Engineer: The target is a fungal MalT-like TPR region domain-containing protein: MCQRALLGYEKACGPNHTSTLNVVDTFGLLYKFQGNLDEAEKMYQRALQGYEKALGLENVARYRPALVTIENLGDLFAAQERLGEAKEMYSRACTCFQALLGPSSDICQRLERRLASLDAT

The starting design is a 75-residue minibinder: SRMAEFKLALGKFHQFLGWELDNLKAAGKEKSRMYKKLKAIRDAIKAEYKKDDLTEDEMLDFEDEIIDALIDAMA

Backbone model:
């Protein structure tokens, strides 16, 4: 059960430690694969909010695990046909990854293709 | 496909554990129980990533194994 594992991490590291938040995001991926989309969103939102509290908004923009969480939210919203919300997440992640890695990076090109795909629908 | 979706999740999991192992190493905890258990989980994910023709049940069983191993690592 993901909640028991999460409780262990919270006791060992604290609920907003980046290691705990990385695991929270990872549980979001598992919930999404299981089809439990409501729980996946709760996990991703908790991870993102926790990164913001632990690091501050400026540092979140430079922290690759937090940017991956933003992309994961975009993927989740797209899977639910929440296209405006998906576009917001992908645009945010793309801007930050462009600044961090450059616009020709594989991640930026992937995010650009996902943004283009949303406009075509 | 479900298999492509599973492998994408495994790849992201593998990368996150890599970052966690790097953090433990930087903190001088490379020989800790936590480091050893997380490394074992990461190695298991790499091995699972190489498999072909997994059924849905096998993929879900592996996810349960990862969750149990994470609980054990934190015990």
């Amino acid at each position: 059960m993901c909640q028991r594992a999460l409780l262990g991490y919270e006791k060992a590291c604290g609920p907003n430690h980046t290691s705990t938040l990385n695991v929270v995001d990872t549980f979001g991926l598992l919930y999404k694969f299981q089809g439990n989309l409501d729980e996946a969103e709760k996990m991703y939102q908790r991870a993102l909010q926790g990164y913001e509290k632990a690091l501050g908004l400026e540092n979140v923009a430079r922290y690759r695990p937090a940017l991956v969480t933003i992309e994961n939210l975009g993927d989740l919203f797209a899977a639910q046909e929440r296209l405006g919300e998906a576009k917001e997440m992908y645009s945010r992640a793309c801007t930050c990854f462009q600044a961090l890695l450059g616009p020709s990076s594989d991640i930026c090109q992937r995010l650009e293709r996902r943004l283009a795909s949303l406009d075509a629908t | 496909s479900r298999m492509a979706e599973f492998k994408l999740a495994l790849g992201k999991f593998h990368q996150f554990l890599g970052w966690e192992l790097d953090n433990l190493k930087a903190a001088g905890k490379e020989k800790s129980r936590m480091y050893k258990k997380l490394k074992a989980i990461r190695d298991a994910i790499k091995a699972e990533y190489k498999k072909d023709d997994l059924t849905e049940d096998e993929m879900l069983d592996f996810e349960d194994e990862i969750i149990d191993a994470l609980i054990d690592a934190m015990a």

Where do they meet?

Analyst: On a mostly helical face of the target. Binder helix 1 runs from target F33 past L29 and V68 toward S19, while helix 3 covers target F33, L30, F27 and Y9. All structures and outcomes here are computed predictions, untested by experiment.

Engineer: With the starting design as our template, my colleague expects I67→A to bind more poorly. Is that so?

Analyst: Yes, the prediction agrees. I67, on binder helix 3, rests against target M1, C2 and L30. Alanine is probably too short to fill that nonpolar patch, and the mutant cannot be placed reliably.

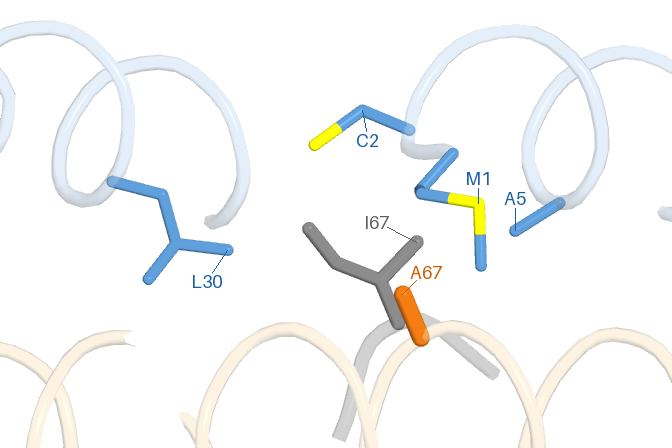
I67→A near target M1, C2 and L30, with the old side chain gray, the new one orange and target residues blue. Throughout, dashed lines are the polar contacts of just the one model drawn; only those that persist from model to model count as bonds in the text.

Engineer: Does R2→F improve predicted binding, or is it a liability?

Analyst: It's a liability. R2, on binder helix 1, lies against target F33 and hydrogen-bonds to its backbone. A phenyl ring cannot supply that bond, which may be why the docking becomes uncertain.

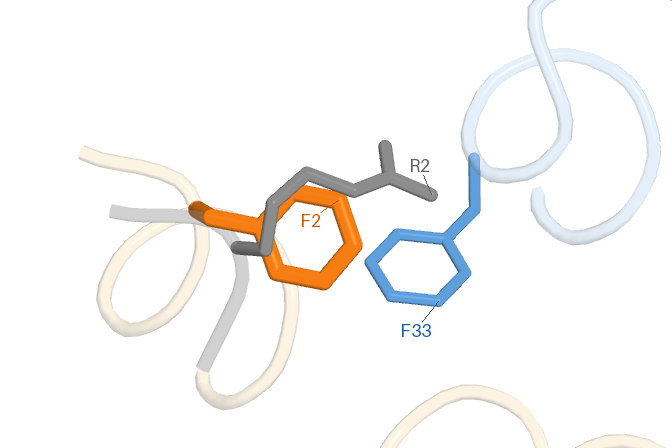
R2→F beside target F33.

Engineer: How would you classify the effect of R2→G on modelled binding?

Analyst: Decreased, with no dependable binding mode. Glycine leaves no side chain to meet target F33, and it may also fray the start of the binder's helix.

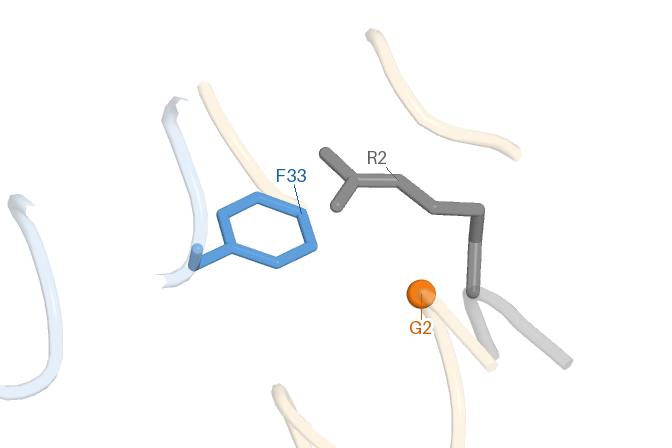
R2→G beside target F33.

Engineer: Does M74→Q favor or disfavor computed binding?

Analyst: Neither, so the template stays. M74, at the end of binder helix 3, touches target G8, Y9 and A12. Glutamine keeps only Y9, while binder W19 picks up target V68, perhaps offsetting the loss.

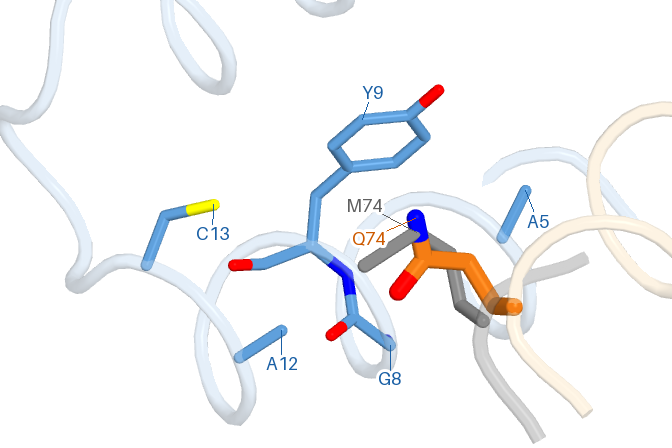
M74→Q near target G8, Y9 and A12.

Engineer: Does E20→Y push predicted affinity up or down?

Analyst: Down. E20, on binder helix 1, hydrogen-bonds to target S19 and N22. A bulky ring probably suits this polar spot less well than a carboxylate, and the mutant finds no convincing position.

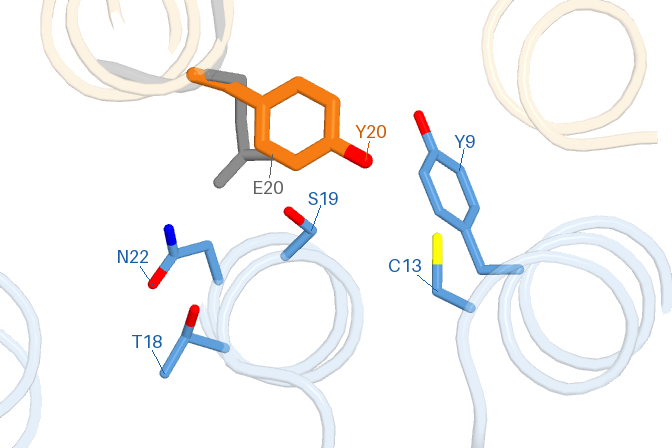
E20→Y overlaid on the template's pose, near target S19 and N22.

Engineer: My colleague expects weaker binding from R2→M. Do you agree?

Analyst: Yes, it is predicted weaker, and its placement is unclear. Methionine is long and flexible like arginine but cannot donate a hydrogen bond to the backbone of target F33, suggesting that reach alone is insufficient.

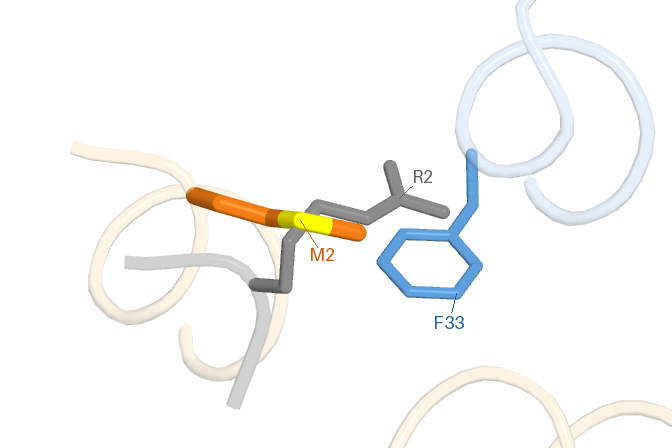
R2→M beside target F33.

Engineer: Is M59→I an improvement or a liability?

Analyst: A predicted liability. M59, on binder helix 3, also leans on target F33. The mutant has no well-defined fit, possibly because the shorter, branched isoleucine cannot follow the ring as methionine does.

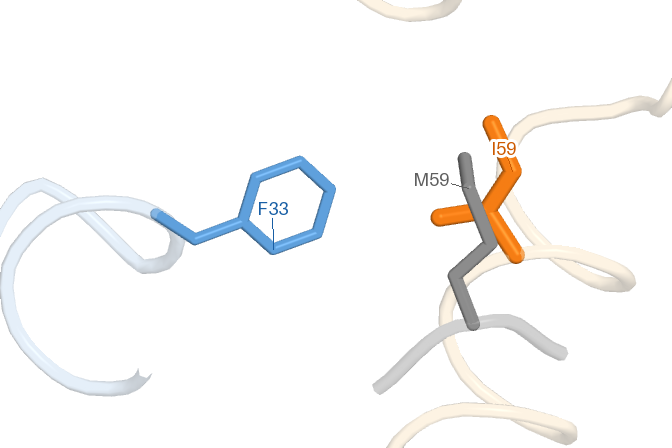
M59→I beside target F33.

Engineer: With F16→L, is computed binding increased, decreased or unchanged?

Analyst: About unchanged, and the template keeps F16. This helix 1 ring spans target D25, P65 and V68, whereas leucine reaches only P65. Binder E5 and I71 lose contacts too, but binder K12 gains a salt bridge to target E71 and binder W19 meets target V68, which may compensate.

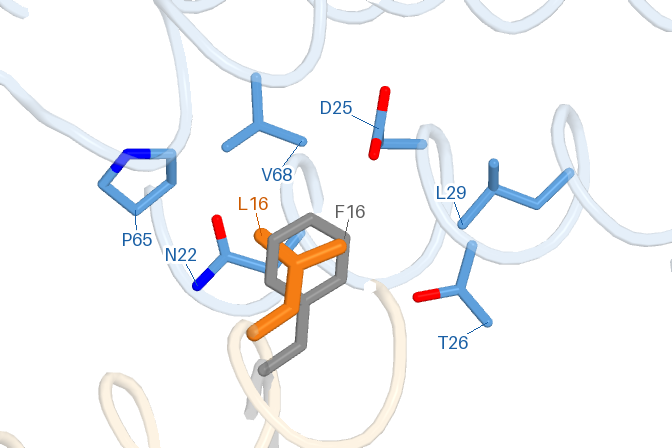
F16→L near target D25, P65 and V68.

Engineer: Would you expect E20→K to favor or disfavor binding?

Analyst: It disfavors predicted binding, leaving the complex poorly defined. Lysine reverses the charge and cannot accept hydrogen bonds from target S19 and N22 as glutamate can.

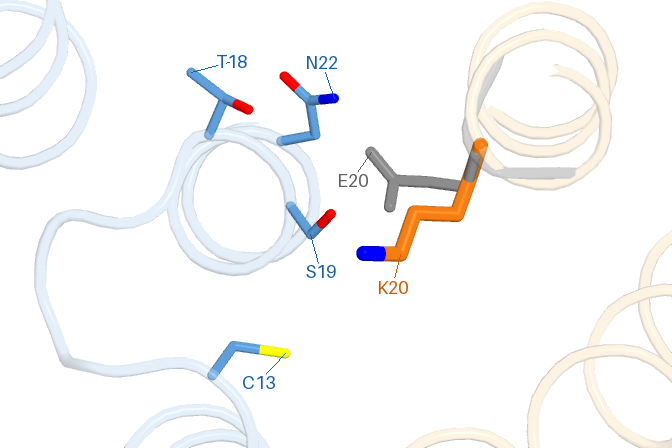
E20→K overlaid on the template's pose, near target S19 and N22.

Engineer: Which way does E20→M move modelled affinity?

Analyst: Down, without a trustworthy arrangement. Methionine is about glutamate's length but nonpolar. Alongside tyrosine and lysine, it suggests that this template relies on the carboxylate's bonds to target S19 and N22.

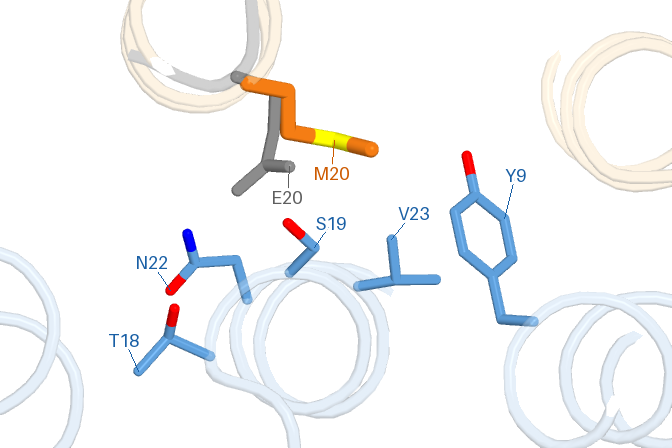
E20→M overlaid on the template's pose, near target S19, N22 and V23.

Engineer: Is M59→K predicted to bind more poorly, as my colleague thinks?

Analyst: Yes. Methionine offers target F33 a nonpolar surface, whereas lysine brings a charge that is probably costly to bury there. How this mutant would sit remains unresolved.

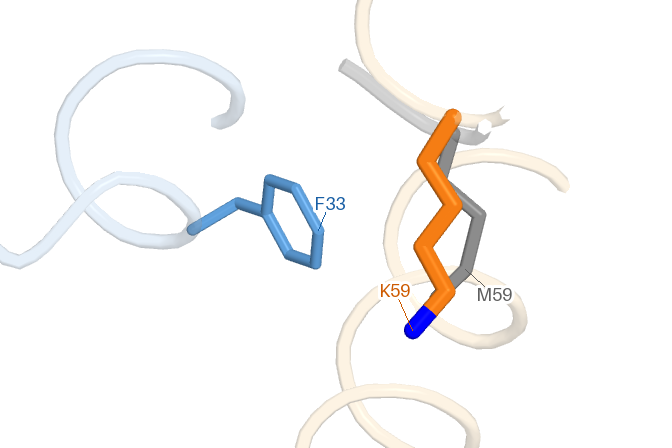
M59→K beside target F33.

Engineer: Does F6→R help or hurt computed binding?

Analyst: It hurts. F6, on binder helix 1, belongs to the cluster around target F33. Replacing its ring with a charged group likely disrupts that cluster, and no reliable complex emerges.

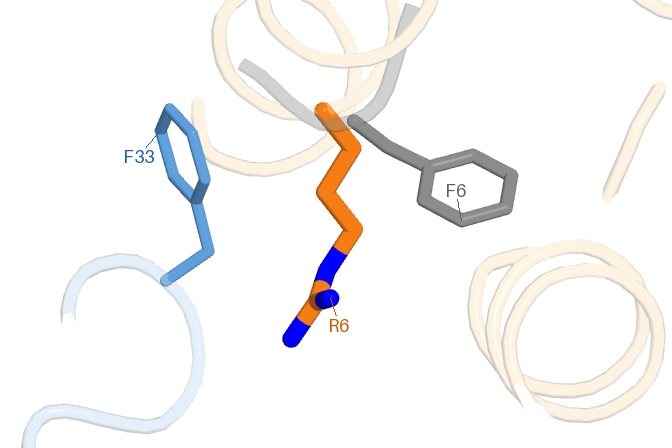
F6→R beside target F33.

Engineer: Classify the effect of K12→Y on predicted binding.

Analyst: Decreased. K12, on binder helix 1, lies along target L29, hydrogen-bonds to N72 and forms a salt bridge with D75. Tyrosine forfeits that charge pairing, a plausible reason why its docking is doubtful.

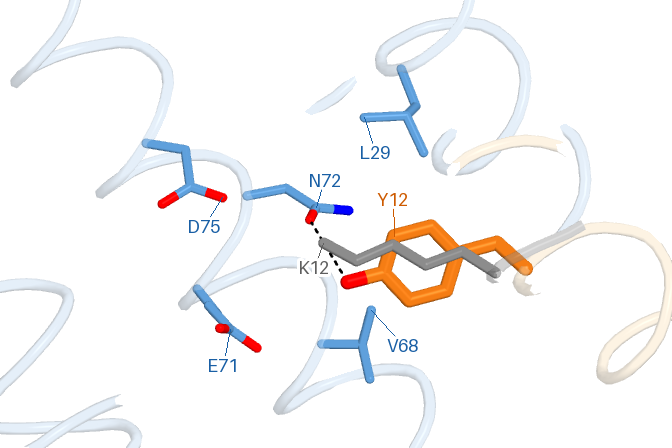
K12→Y near target L29, N72 and D75.

Engineer: Comment on whether F13→A favors or disfavors modelled binding.

Analyst: It favors it greatly, and this mutant becomes the template. F13, on binder helix 1, presses on target T26, while alanine only grazes T26 and L29. The binder shifts, and its K12 gains target V68 and a salt bridge to E71, though it also nears the like-charged R110. Binder E63 loses its hydrogen bond to target Q34, and binder I67 leaves target M1 and C2. My inference is that the ring acts as a wedge, and removing it lets the helices settle.

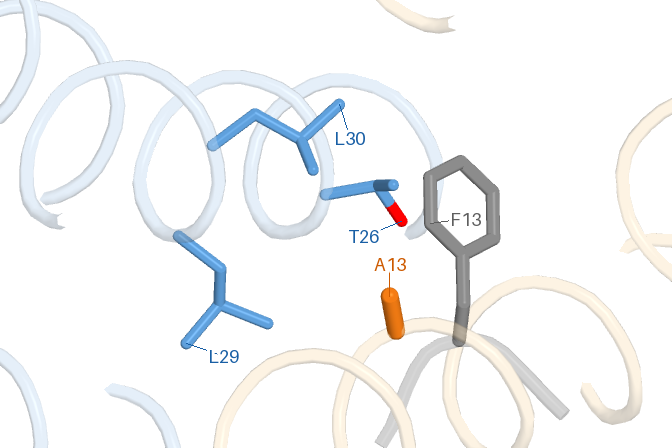
F13→A near target T26, L29 and L30.

Engineer: On that template, does F16→W send expected affinity up or down?

Analyst: Far down. Binder F16 now nestles among target N22, D25, L29, P65 and V68. Tryptophan probably overfills the space, and the mutant has no credible placement.

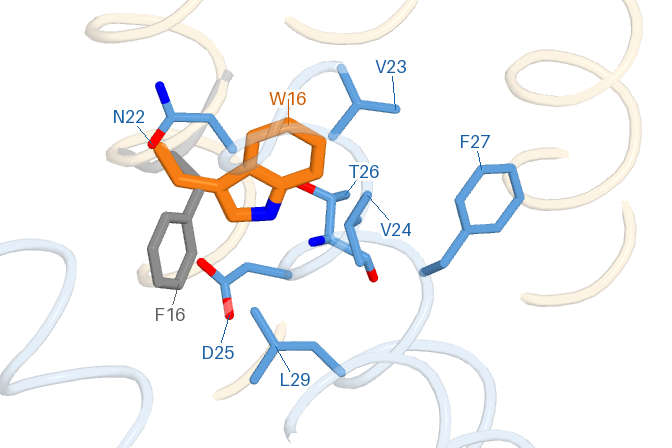
F16→W overlaid on the template's pose, near target N22, D25 and L29.

Engineer: My colleague expects E63→W to weaken binding. What is your opinion?

Analyst: It is predicted to be far weaker. E63, on binder helix 3, contacts target L30, F33 and Q34, and tryptophan keeps only L30 and F33. Binder K12, L17 and I67 also lose target V68, T26 and Y31, respectively. Although binder W19 gains V68, the large ring seems to disturb the wider fit.

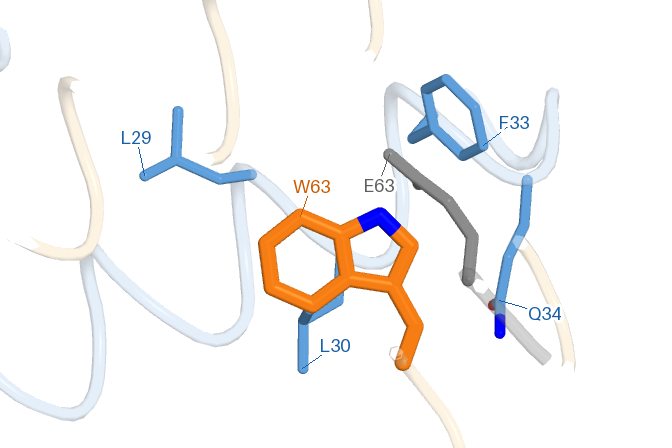
E63→W near target L30, F33 and Q34.

Engineer: Does E63→V improve predicted binding, or is it a liability?

Analyst: It improves it, and the mutation joins the template. Valine retains target L30, F33 and Q34. Binder W19 gains target V68 and binder E20 gains target V23, while binder M74 loses target F27. With glutamate's hydrogen bond to Q34 already gone, a compact nonpolar group plausibly suits this largely hydrophobic patch better than a charge.

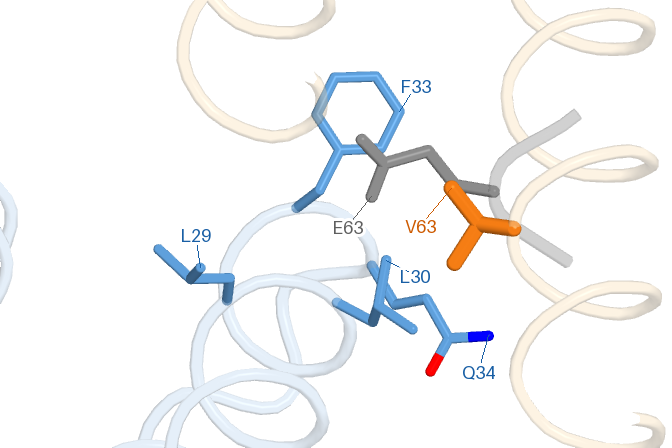
E63→V near target L30, F33 and Q34.

Engineer: Is computed binding increased, decreased or unchanged by A9→W?

Analyst: Sharply decreased. A9, on binder helix 1, just brushes target L29. Tryptophan hydrogen-bonds to that residue's backbone and contacts target L29, L30 and F33, but binder L60 and I67 lose target Q34 and Y31. Despite added contacts here and at binder M74, the bulk may lever part of helix 3 away.

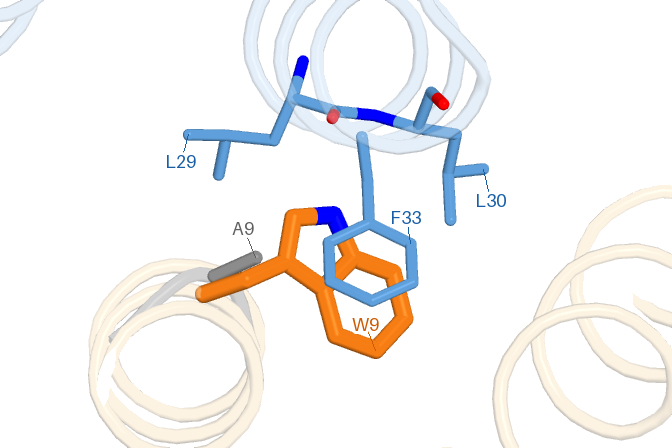
A9→W near target L29, L30 and F33.

Engineer: Does L70→F favor or disfavor modelled binding?

Analyst: It disfavors it. L70, on binder helix 3, sits against target F27, and phenylalanine adds T26 and L30. However, binder L17 loses target T26, binder W19 loses target V68, and binder E20 trades target V23 for Y9 and S19. The ring may crowd helix 1.

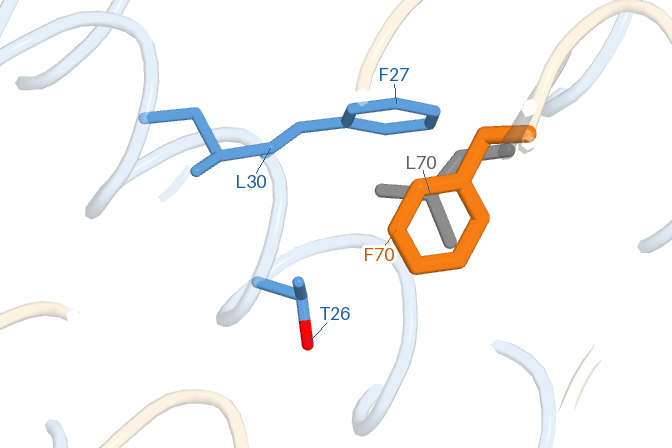
L70→F near target T26, F27 and L30.

Engineer: Which design comes out best overall?

Analyst: F13→A/E63→V, with a confidently modelled interface and far better predicted binding than the start: SRMAEFKLALGKAHQFLGWELDNLKAAGKEKSRMYKKLKAIRDAIKAEYKKDDLTEDEMLDFVDEIIDALIDAMA

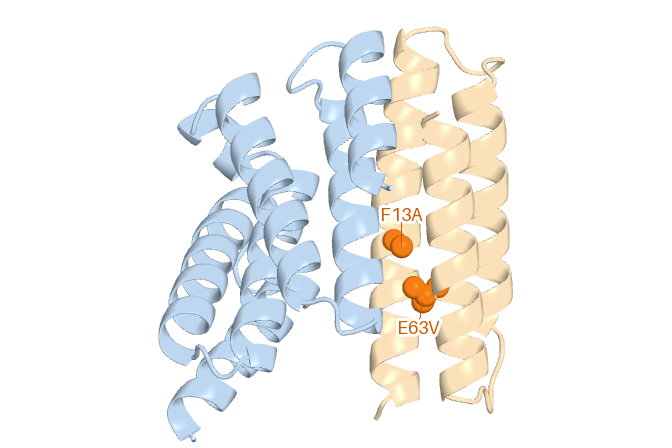
The final complex, with the target pale blue, the binder pale orange and the F13→A/E63→V side chains as orange spheres.

Engineer: What does this target want from a binder?

Analyst: The predictions favor a mostly nonpolar collar around target F33, built from binder F6, M59, L60 and a compact V63, with R2 bonding to the target backbone. Along binder helix 3, I67 and L70 supply medium-sized aliphatic groups for target L30, Y31 and F27.

On helix 1, they favor a positive K12 facing target E71 and D75, with binder F16 and W19 over target P65 and V68. Binder position 20 favors glutamate, whose hydrogen bond goes to target Y9 in the final design. Leucine at binder position 16 and glutamine at 74 are tolerated, at least in the starting design.

The predictions argue against stripping the polar groups from binder R2, K12 or E20, shortening I67, or placing positive charge at 6 or 59. They also favor keeping binder positions 9 and 13 small, and avoiding tryptophan at 16 or 63 and phenylalanine at 70. On this surface, a larger side chain can touch more of the target while the binder as a whole fits less well.